The starting design is a 113-residue nanobody that sits against the pilus assembly protein PilZ from Cellvibrionaceae, with all three of its CDR loops touching a surface made largely of strands.

Target sequence, possibly a single domain: MNNQPPSSEQRQEYRLNSHETVFIELASASHDGQQPEEILVSQSVDISANGLQVLVNQPLEMNRILPVAVSLEDLETPINLITEVKWIIADETNEQWMVGLALLESDDTRLGEWKHLIAQRLLDTPE

Starting nanobody: EVQLVESGGGVVQPGGSLRLSCVASRITHGLNAMAWYRQTPGNQRDWLATINSYDMKQYADSVKGRFTVSRDNAKNTVYLQMNSLRPEDTALYYCRDQFEGYWGQGTLVTVSS

A model of the two together, with the target as the first chain:
């Protein structure tokens, strides 16, 4: 339990080592149906109130805006978020990439619910 | 907000070495991915190296093999070891928090014969 929380910017940097399933939308389905939706299924390495670090099996482009859905075990439906790729580093094998995703503010997402859940998990984590 | 202070710049002869430091403050859970950039007058800042919180590292081709990025999480510090310096490495060197986008004020490196 943190009795003196940091500033709002500093509080958003608290990270949890949490391995959630993250669905990353690489392409939307086209309106005419010629281009199907493309979803990359990945797993988080850690999560925070304002970001995710995920492990993916293909490179992503820097600064790309990507809708994601995060599947949490205590919710029946994934939480939809909008993210921006902030950094990418290939692993030693060049077969996987660690990717830092920042959560963007958007009226169309469940960002407030996400931040509440992260804050709640931080209070429940013994260390 | 994160505050970043670079140090370790100076004047060095070609072929020499310098070690830059970037100390971060106002951090509650340690550093995210951190990067080094450099800038010459009239040009954009060029990316040099990134290191993430899991000690994974990536380098620009122009410095690969000569520069090494490292971190000391206990001190909230990131380092850039620069070896085999060349006159074209003369620049203002910045560290950056890659996640939040905060920059330090920079430290000047001059490589001059």
């Amino acid at each position: 339990m943190n009795n003196q929380p940091p500033s709002s910017e500093q509080r958003q940097e608290y990270r949890l080592n949490s391995h959630e399933t993250v669905f990353i939308e690489l392409a939307s389905a086209s309106h005419d149906g010629q281009q199907p939706e493309e979803i990359l299924v990945s797993q988080s390495v850690d999560i925070s109130a304002n970001g995710l670090q995920v492990l993916v099996n293909q490179p992503l482009e820097m600064n790309r805006i990507l809708p994601v859905a995060v599947s949490l075990e205590d919710l029946e439906t994934p939480i939809n978020l909008i993210t921006e790729v902030k950094w990418i580093i290939a692993d030693e094998t060049n077969e996987q990439w660690m990717v830092g995703l920042a959560l963007l503010e958007s009226d169309d997402t469940r960002l407030g619910e996400w931040k509440h859940l992260i804050a709640q998990r931080l209070l429940d984590t013994p260390e | 907000e994160v505050q970043l202070v670079e140090s370790g710049g100076g004047v060095v002869q070609p072929g020499g070495s310098l070690r830059l430091s970037c100390v971060a403050s106002r951090i509650t859970h340690g550093l995210n991915a951190m990067a080094w950039y450099r800038q010459t007058p009239g040009n954009q800042r060029d990316w040099l190296a990134t290191i993430n919180s899991y000690d994974m590292k990536q380098y620009a081709d122009s410095v690969k093999g000569r520069f090494t990025v490292s971190r000391d999480n206990a001190k909230n510090t990131v380092y850039l070891q620069m070896n085999s310096l060349r006159p074209e490495d003369t620049a203002l060197y910045y560290c950056r928090d890659q996640f939040e986008g905060y920059w330090g004020q920079g430290t000047l490196v001059t490589v001059s014969s």

Residues are numbered sequentially along each chain, not by an antibody scheme. In CDR1, His29 rests on the target's Tyr14, and Ala33 on its Trp87. In CDR2, Thr50, Asn52 and Met56 gather around the target's Ile89, while Tyr54 lies against its Val45 and hydrogen-bonds to its Asp46. In CDR3, Gln98 meets the target's Trp87, and Phe99 its Asn50, Lys86, Leu101 and Ala102.

Every structure and every change in binding here is computed, not measured. Each candidate mutates the parent, the best nanobody so far, and is compared with it.

Would the His29Trp and Met56Lys candidate bind less well than the parent?

Prediction: Yes, far less well. In the parent, His29 touches the target's Tyr14, and Met56 lies across its Ile89, Asp91 and Met98. The candidate has no reliable pose. Tryptophan may be too bulky, or lysine's charge may suit the partly greasy patch poorly; the two cannot be separated.

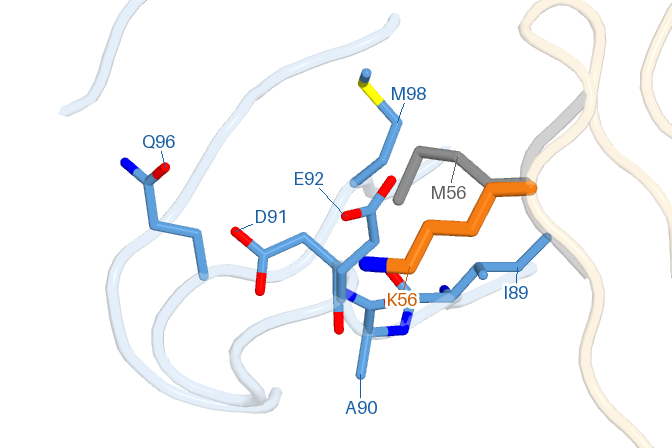
Met56Lys laid onto the parent's pose near the target's Ile89, Asp91 and Met98, with the old side chain gray, the new one orange and target residues blue. Throughout, dashed lines are the polar contacts of just the one model drawn; the text follows the consensus of the predictions, so the two can differ.

Does the candidate with Thr28Ile and Gln98Met show enhanced affinity over the parent?

Prediction: Yes, enhanced. Position 28 makes no lasting target contact before or after, and position 98 stays against the target's Trp87. Methionine's nonpolar chain plausibly suits that ring better than glutamine's amide, but neither mutation is tested alone. Both are carried forward in the new parent.

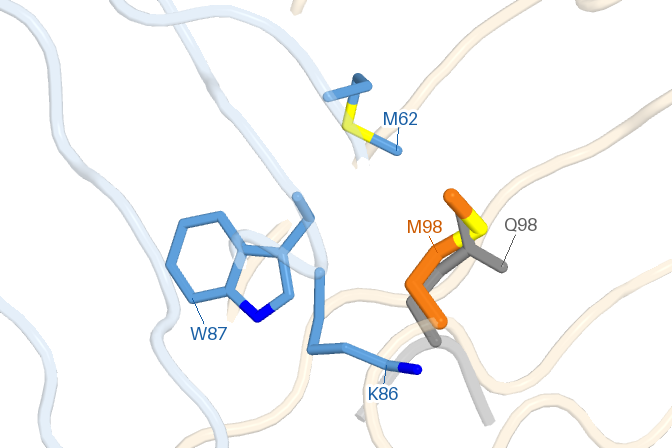
Gln98Met beside the target's Met62, Lys86 and Trp87.

Is this binder improved by Arg26Lys?

Prediction: It appears not; binding is about the same. Arg26 in CDR1 forms a salt bridge with the target's Glu13, whereas lysine keeps the charge but finds no steady partner. The bridge seems to contribute little, and the parent stays.

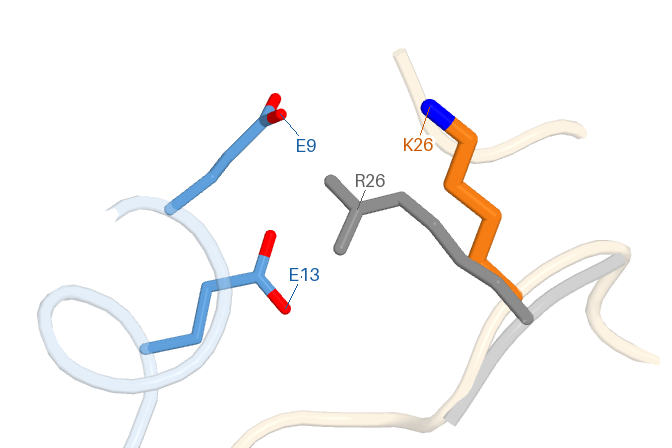
Arg26Lys with the target's Glu9 and Glu13.

Which direction does affinity move with Ile51Met?

Prediction: Nowhere; it roughly stays put. Either side chain at this CDR2 position only grazes the target's Ile89. Hydrogen bonds appear from the binder's Asn52 to the target's Gln53 and from its Tyr54 to the target's Asn17, without evident benefit. The mutation is set aside.

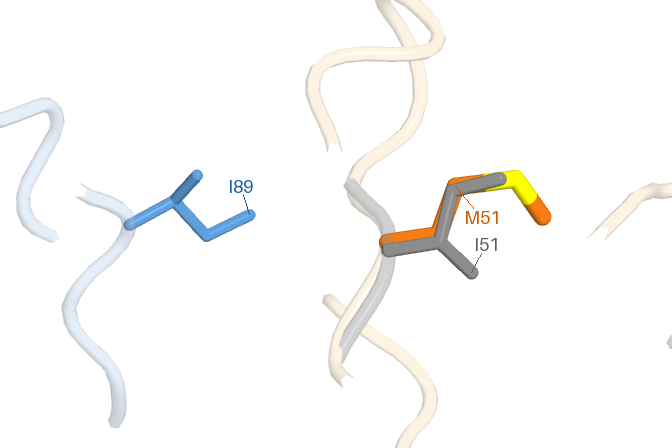
Ile51Met near the target's Ile89.

Would Ala33Leu with Phe99Tyr bind less well than the parent?

Prediction: Yes, by a wide margin. Ala33 sits against the target's Trp87, and Phe99 now nestles among its Asn50, Gly51, Leu101 and Ala102. No convincing binding mode emerges for the candidate. Leucine adds bulk and tyrosine adds a hydroxyl, and either could disturb a close fit.

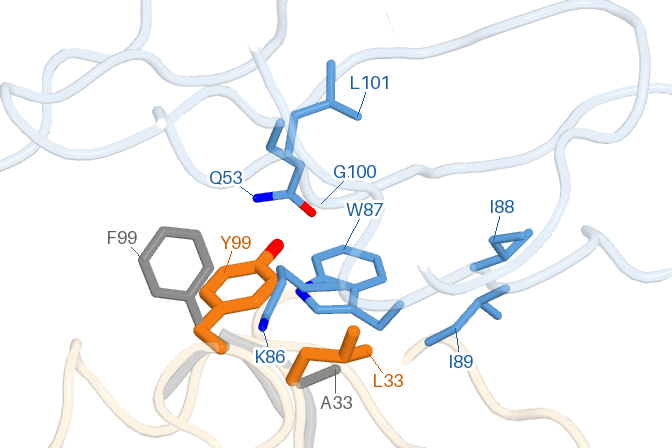
Ala33Leu and Phe99Tyr overlaid on the parent's pose, near the target's Lys86, Trp87, Ile89 and Leu101.

Does Met56Asn give enhanced affinity over the parent?

Prediction: No, diminished. Asparagine keeps contact with the target's Ile89 but loses its Asp91 and Met98. A hydrogen bond gained between the binder's Asn52 and the target's Gln53 does not compensate. The patch seems to favor methionine's combination of reach and nonpolar character, so Met56 stays.

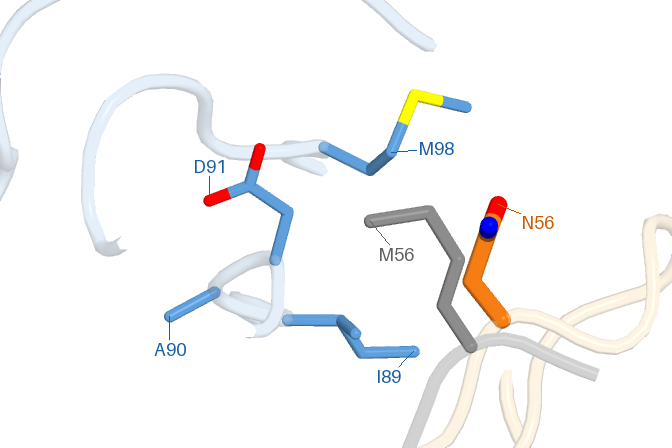
Met56Asn with the target's Ile89, Asp91 and Met98.

Is this binder improved by Phe99Arg?

Prediction: It appears not; binding worsens greatly. The phenyl ring's contacts around the target's Gly51, Leu101 and Ala102 give way to an uncertain placement of the whole nanobody. This mutation stands alone, so the loss belongs to position 99. The site probably wants a nonpolar ring and offers little to a charged group.

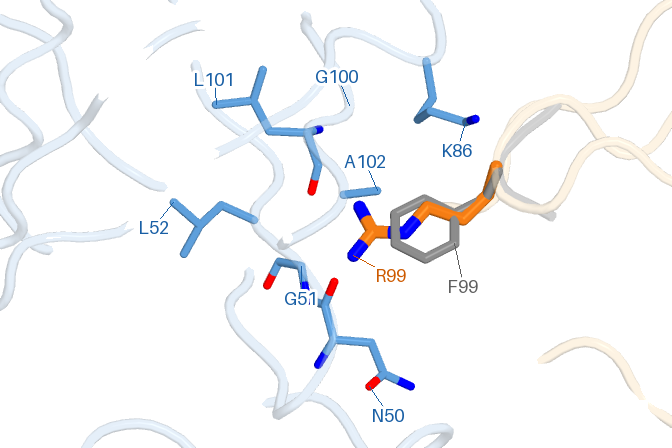
Phe99Arg laid onto the parent's pose among the target's Asn50, Gly51, Lys86, Leu101 and Ala102.

Which way does affinity move when Tyr54Val accompanies Phe99Arg?

Prediction: Steeply downward. Tyr54 lies against the target's Val45, Asp46 and Gln53 and hydrogen-bonds to that aspartate, a bond valine's side chain cannot make. Again there is no dependable pose. Since Phe99Arg is so damaging by itself, this says little about valine except that it offers no rescue.

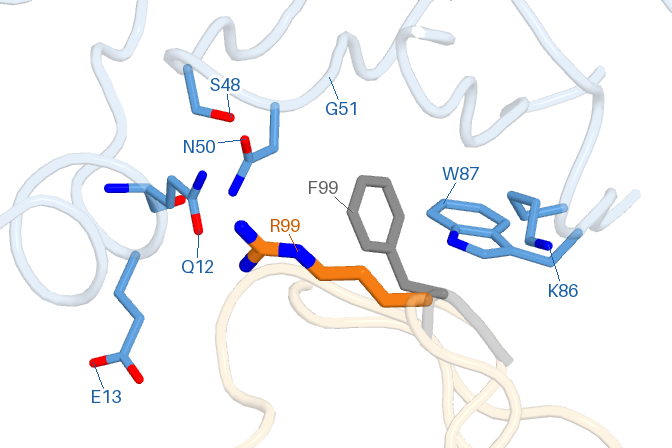
Phe99Arg from the paired candidate, overlaid on the parent's pose near the target's Ser48, Asn50, Gly51 and Lys86.

Would the Leu31Ile and Ile51Pro candidate bind less well than the parent?

Prediction: Yes, much less well. Leu31 in CDR1 fits against the target's Asp46, Ser48, Gly51, Leu52 and Gln53, with a backbone hydrogen bond to its Trp87. Ile51 hardly meets the target. The candidate cannot be placed with confidence. Proline, which restricts the backbone and lacks an amide hydrogen, may distort the base of CDR2, though the pair leaves the cause open.

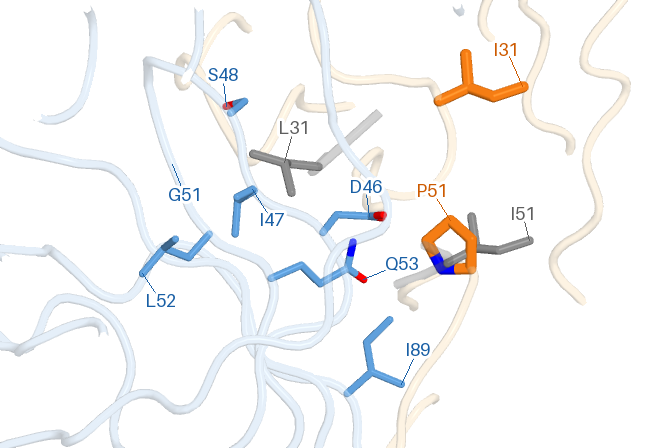
Leu31Ile and Ile51Pro laid onto the parent's pose, with the target's Asp46 to Ser48, Gly51 to Gln53 and Ile89.

Does Ala33Trp bring enhanced affinity over the parent?

Prediction: No, greatly diminished. A methyl group against the target's Trp87 becomes a large double ring, and the complex has no well-defined arrangement. There is probably room here only for a small residue, which would also fit the result for the pair containing Ala33Leu.

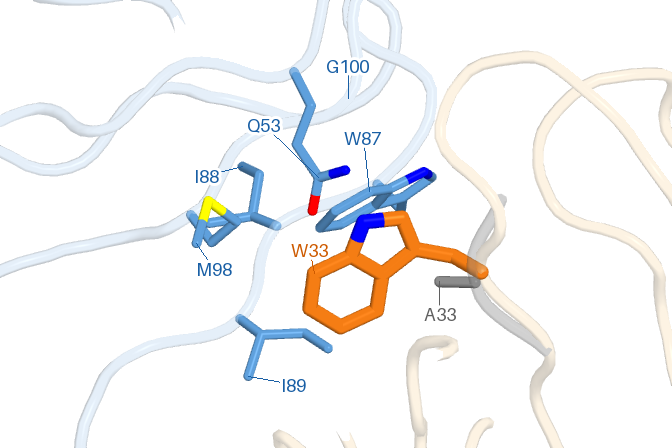
Ala33Trp overlaid on the parent's pose beside the target's Gln53, Trp87, Ile89 and Met98.

Is this binder improved by Asn32Arg?

Prediction: It appears not; binding falls sharply. Asn32 in CDR1 only brushes the target's Trp87, yet with arginine no trustworthy pose remains. So light a contact does not explain the loss, although the added positive charge may play a part.

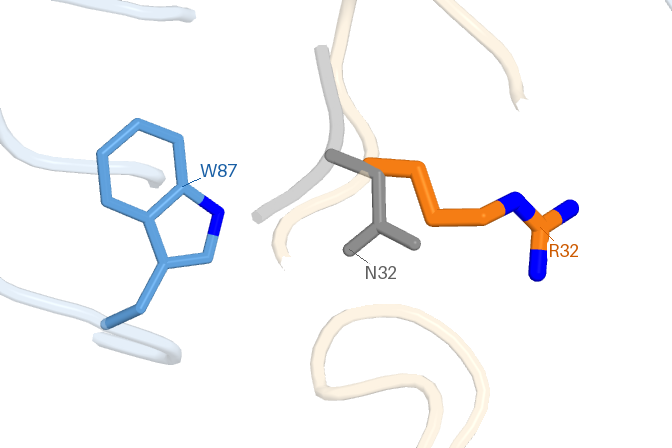
Asn32Arg with the target's Trp87.

Which direction does affinity move with Leu31Lys and Asn52Ser?

Prediction: Far downward. Leu31 is closely surrounded by the target's strands, and Asn52 touches the target's Trp87 and Ile89. The candidate's position on the target is unresolved. Lysine could bury a charge and serine could leave a gap, and either might be responsible.

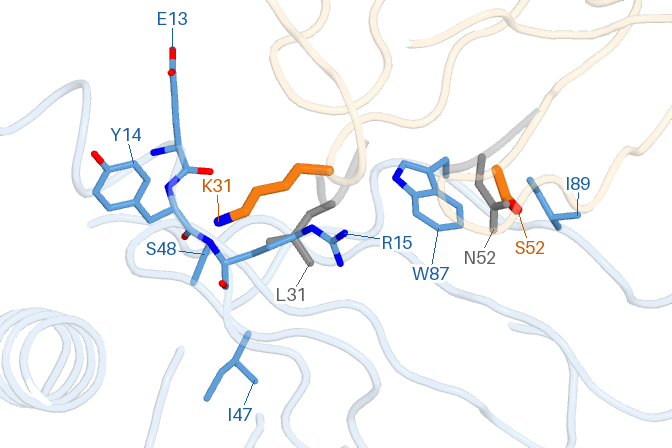
Leu31Lys and Asn52Ser laid onto the parent's pose near the target's Arg15, Ile47, Ser48, Trp87 and Ile89.

Would Asn52Leu with Tyr54Leu bind less well than the parent?

Prediction: Yes, drastically so. These mutations replace the amide beside the target's Trp87 and Ile89 and the ring that hydrogen-bonds to its Asp46. No credible pose results. CDR2 may need polar groups here, although the share of each mutation is unknown.

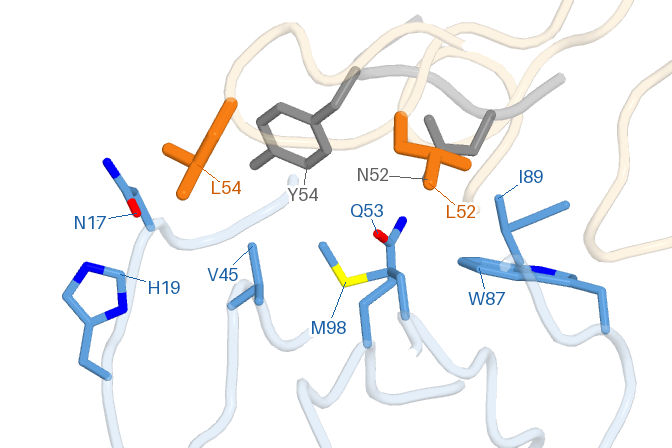
Asn52Leu and Tyr54Leu with the target's Asn17, Val45, Gln53, Trp87 and Ile89.

Does the candidate with Leu31Ile and Ser53Asn show enhanced affinity over the parent?

Prediction: Yes, enhanced. Ile31 keeps leucine's side-chain neighbors and adds the target's Ile47, but loses the backbone bond to its Trp87. Where Ser53 skimmed the target's Gln53, Asn53 hydrogen-bonds to both that residue and Asp46, as suits an amide that can donate and accept. The binder also gains hydrogen bonds from Gly30 to the target's Glu13, backbone to backbone, from Asn52 to its Gln53, and from Tyr54 to its Asn17.

The credit is shared, and both mutations enter the new parent. Isoleucine can evidently be accommodated at 31, which points to proline as the likelier problem in the earlier pair.

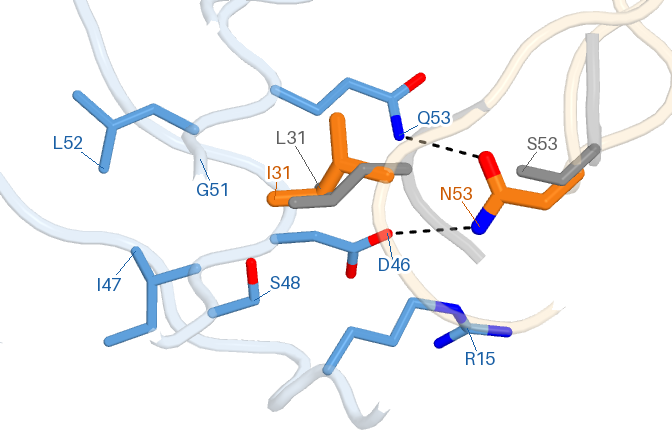
Leu31Ile and Ser53Asn with the target's Arg15, Asp46, Ile47, Ser48 and Gln53.

Is this binder improved by Ile51Leu?

Prediction: It appears not; little changes. Leucine, like isoleucine and methionine, scarcely reaches the target's Ile89, so these nonpolar residues seem interchangeable. The backbone bond from the binder's Gly30 to the target's Glu13 disappears at no clear cost. Ile51 is retained.

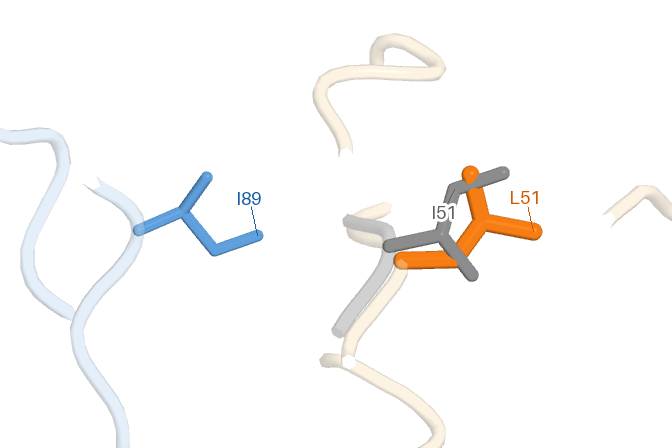
Ile51Leu near the target's Ile89.

Which direction does affinity move with Asn32Tyr?

Prediction: Upward. Tyrosine still only grazes the target's Trp87, and now its Arg15 too. Nearby, however, the backbones of the binder's Ile28 and His29 gain hydrogen bonds to that arginine, while Tyr54 loses contact with the target's Gln53. The ring may help indirectly by settling CDR1. Bulk alone thus seems not to explain Asn32Arg, whose charge may have been unwelcome near the target's Arg15. Tyr32 joins the parent.

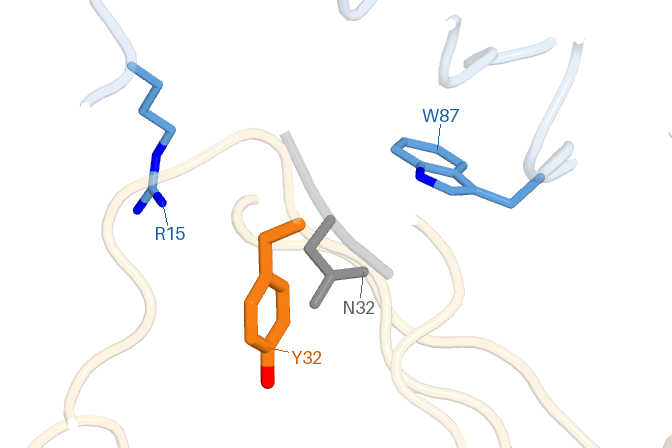
Asn32Tyr beside the target's Arg15 and Trp87.

Would the Asn52Leu and Met98Leu candidate bind less well than the parent?

Prediction: Yes, far less well. Asn52 now hydrogen-bonds to the target's Gln53 besides touching its Trp87 and Ile89, and Met98 also rests on that tryptophan. The candidate has no reliable placement. Leucine cannot make asparagine's side-chain bond, and at 98 its branched shape may fit poorly. Every pair that replaces Asn52 fares badly, but none isolates it.

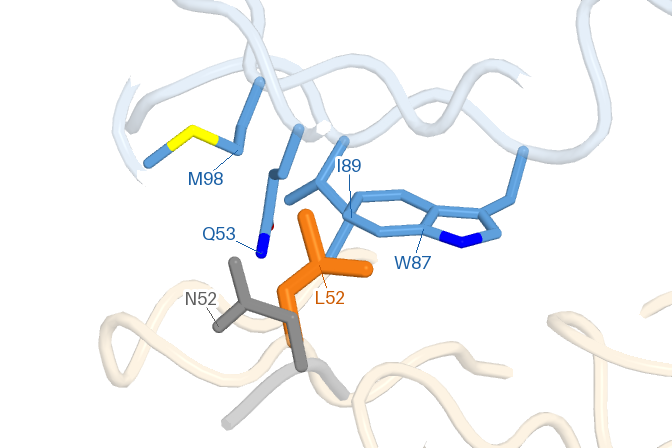
Asn52Leu overlaid on the parent's pose, with the target's Gln53, Trp87, Ile89 and Met98.

Does His29Gln with Met56His give enhanced affinity over the parent?

Prediction: No, diminished. Gln29 still touches the target's Tyr14, but the backbone bonds from positions 28 and 29 to its Arg15 vanish, and the binder's Ile31 loses the target's Ile47 and Ser48. His56 keeps the target's Ile89 and Met98 but loses its Asp91. A loosened CDR1 and the loss of methionine could both contribute, and neither mutation is kept.

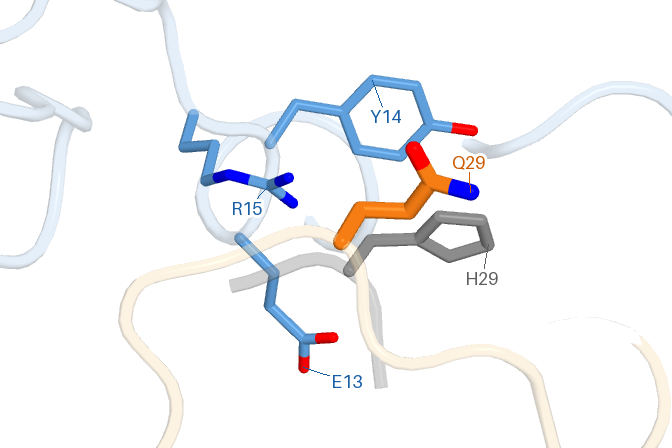
His29Gln with the target's Glu13, Tyr14 and Arg15.

The best design overall carries Thr28Ile, Leu31Ile, Asn32Tyr, Ser53Asn and Gln98Met. It is predicted to bind far better than the starting nanobody, with a confidently modelled interface.

Final nanobody: EVQLVESGGGVVQPGGSLRLSCVASRIIHGIYAMAWYRQTPGNQRDWLATINNYDMKQYADSVKGRFTVSRDNAKNTVYLQMNSLRPEDTALYYCRDMFEGYWGQGTLVTVSS

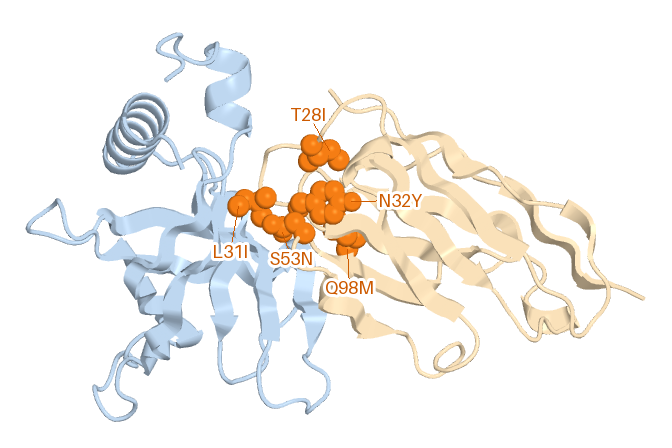
The final complex, with the target pale blue, the binder pale orange and side chains that differ from the start as orange spheres.

For this target, the predictions favor close, largely nonpolar packing bordered by hydrogen bonds. The target's Trp87 takes a small Ala33 and, probably, a flexible Met98 from the binder. Its Ile89, Asp91 and Met98 patch prefers a long nonpolar Met56, and its Asn50, Gly51 and Ala102 site prefers the ring of Phe99.

On the polar side, the predictions favor the binder's Asn52, Asn53 and Tyr54, which bond to the target's Gln53, Asp46 and Asn17, though their separate contributions are untested. In CDR1 they favor a branched nonpolar residue at 31, tyrosine at 32, and a backbone at 28 to 30 that bonds to the target's Glu13 and Arg15, with His29 on its Tyr14. Position 26 tolerates lysine, and 51 tolerates leucine or methionine.

The clearest things to avoid are bulk at 33, arginine at 32 or 99, and a short polar residue at 56. On the weaker evidence of paired mutations, the predictions also discourage lysine at 31 or 56, proline at 51, and replacing His29, Asn52 or Tyr54.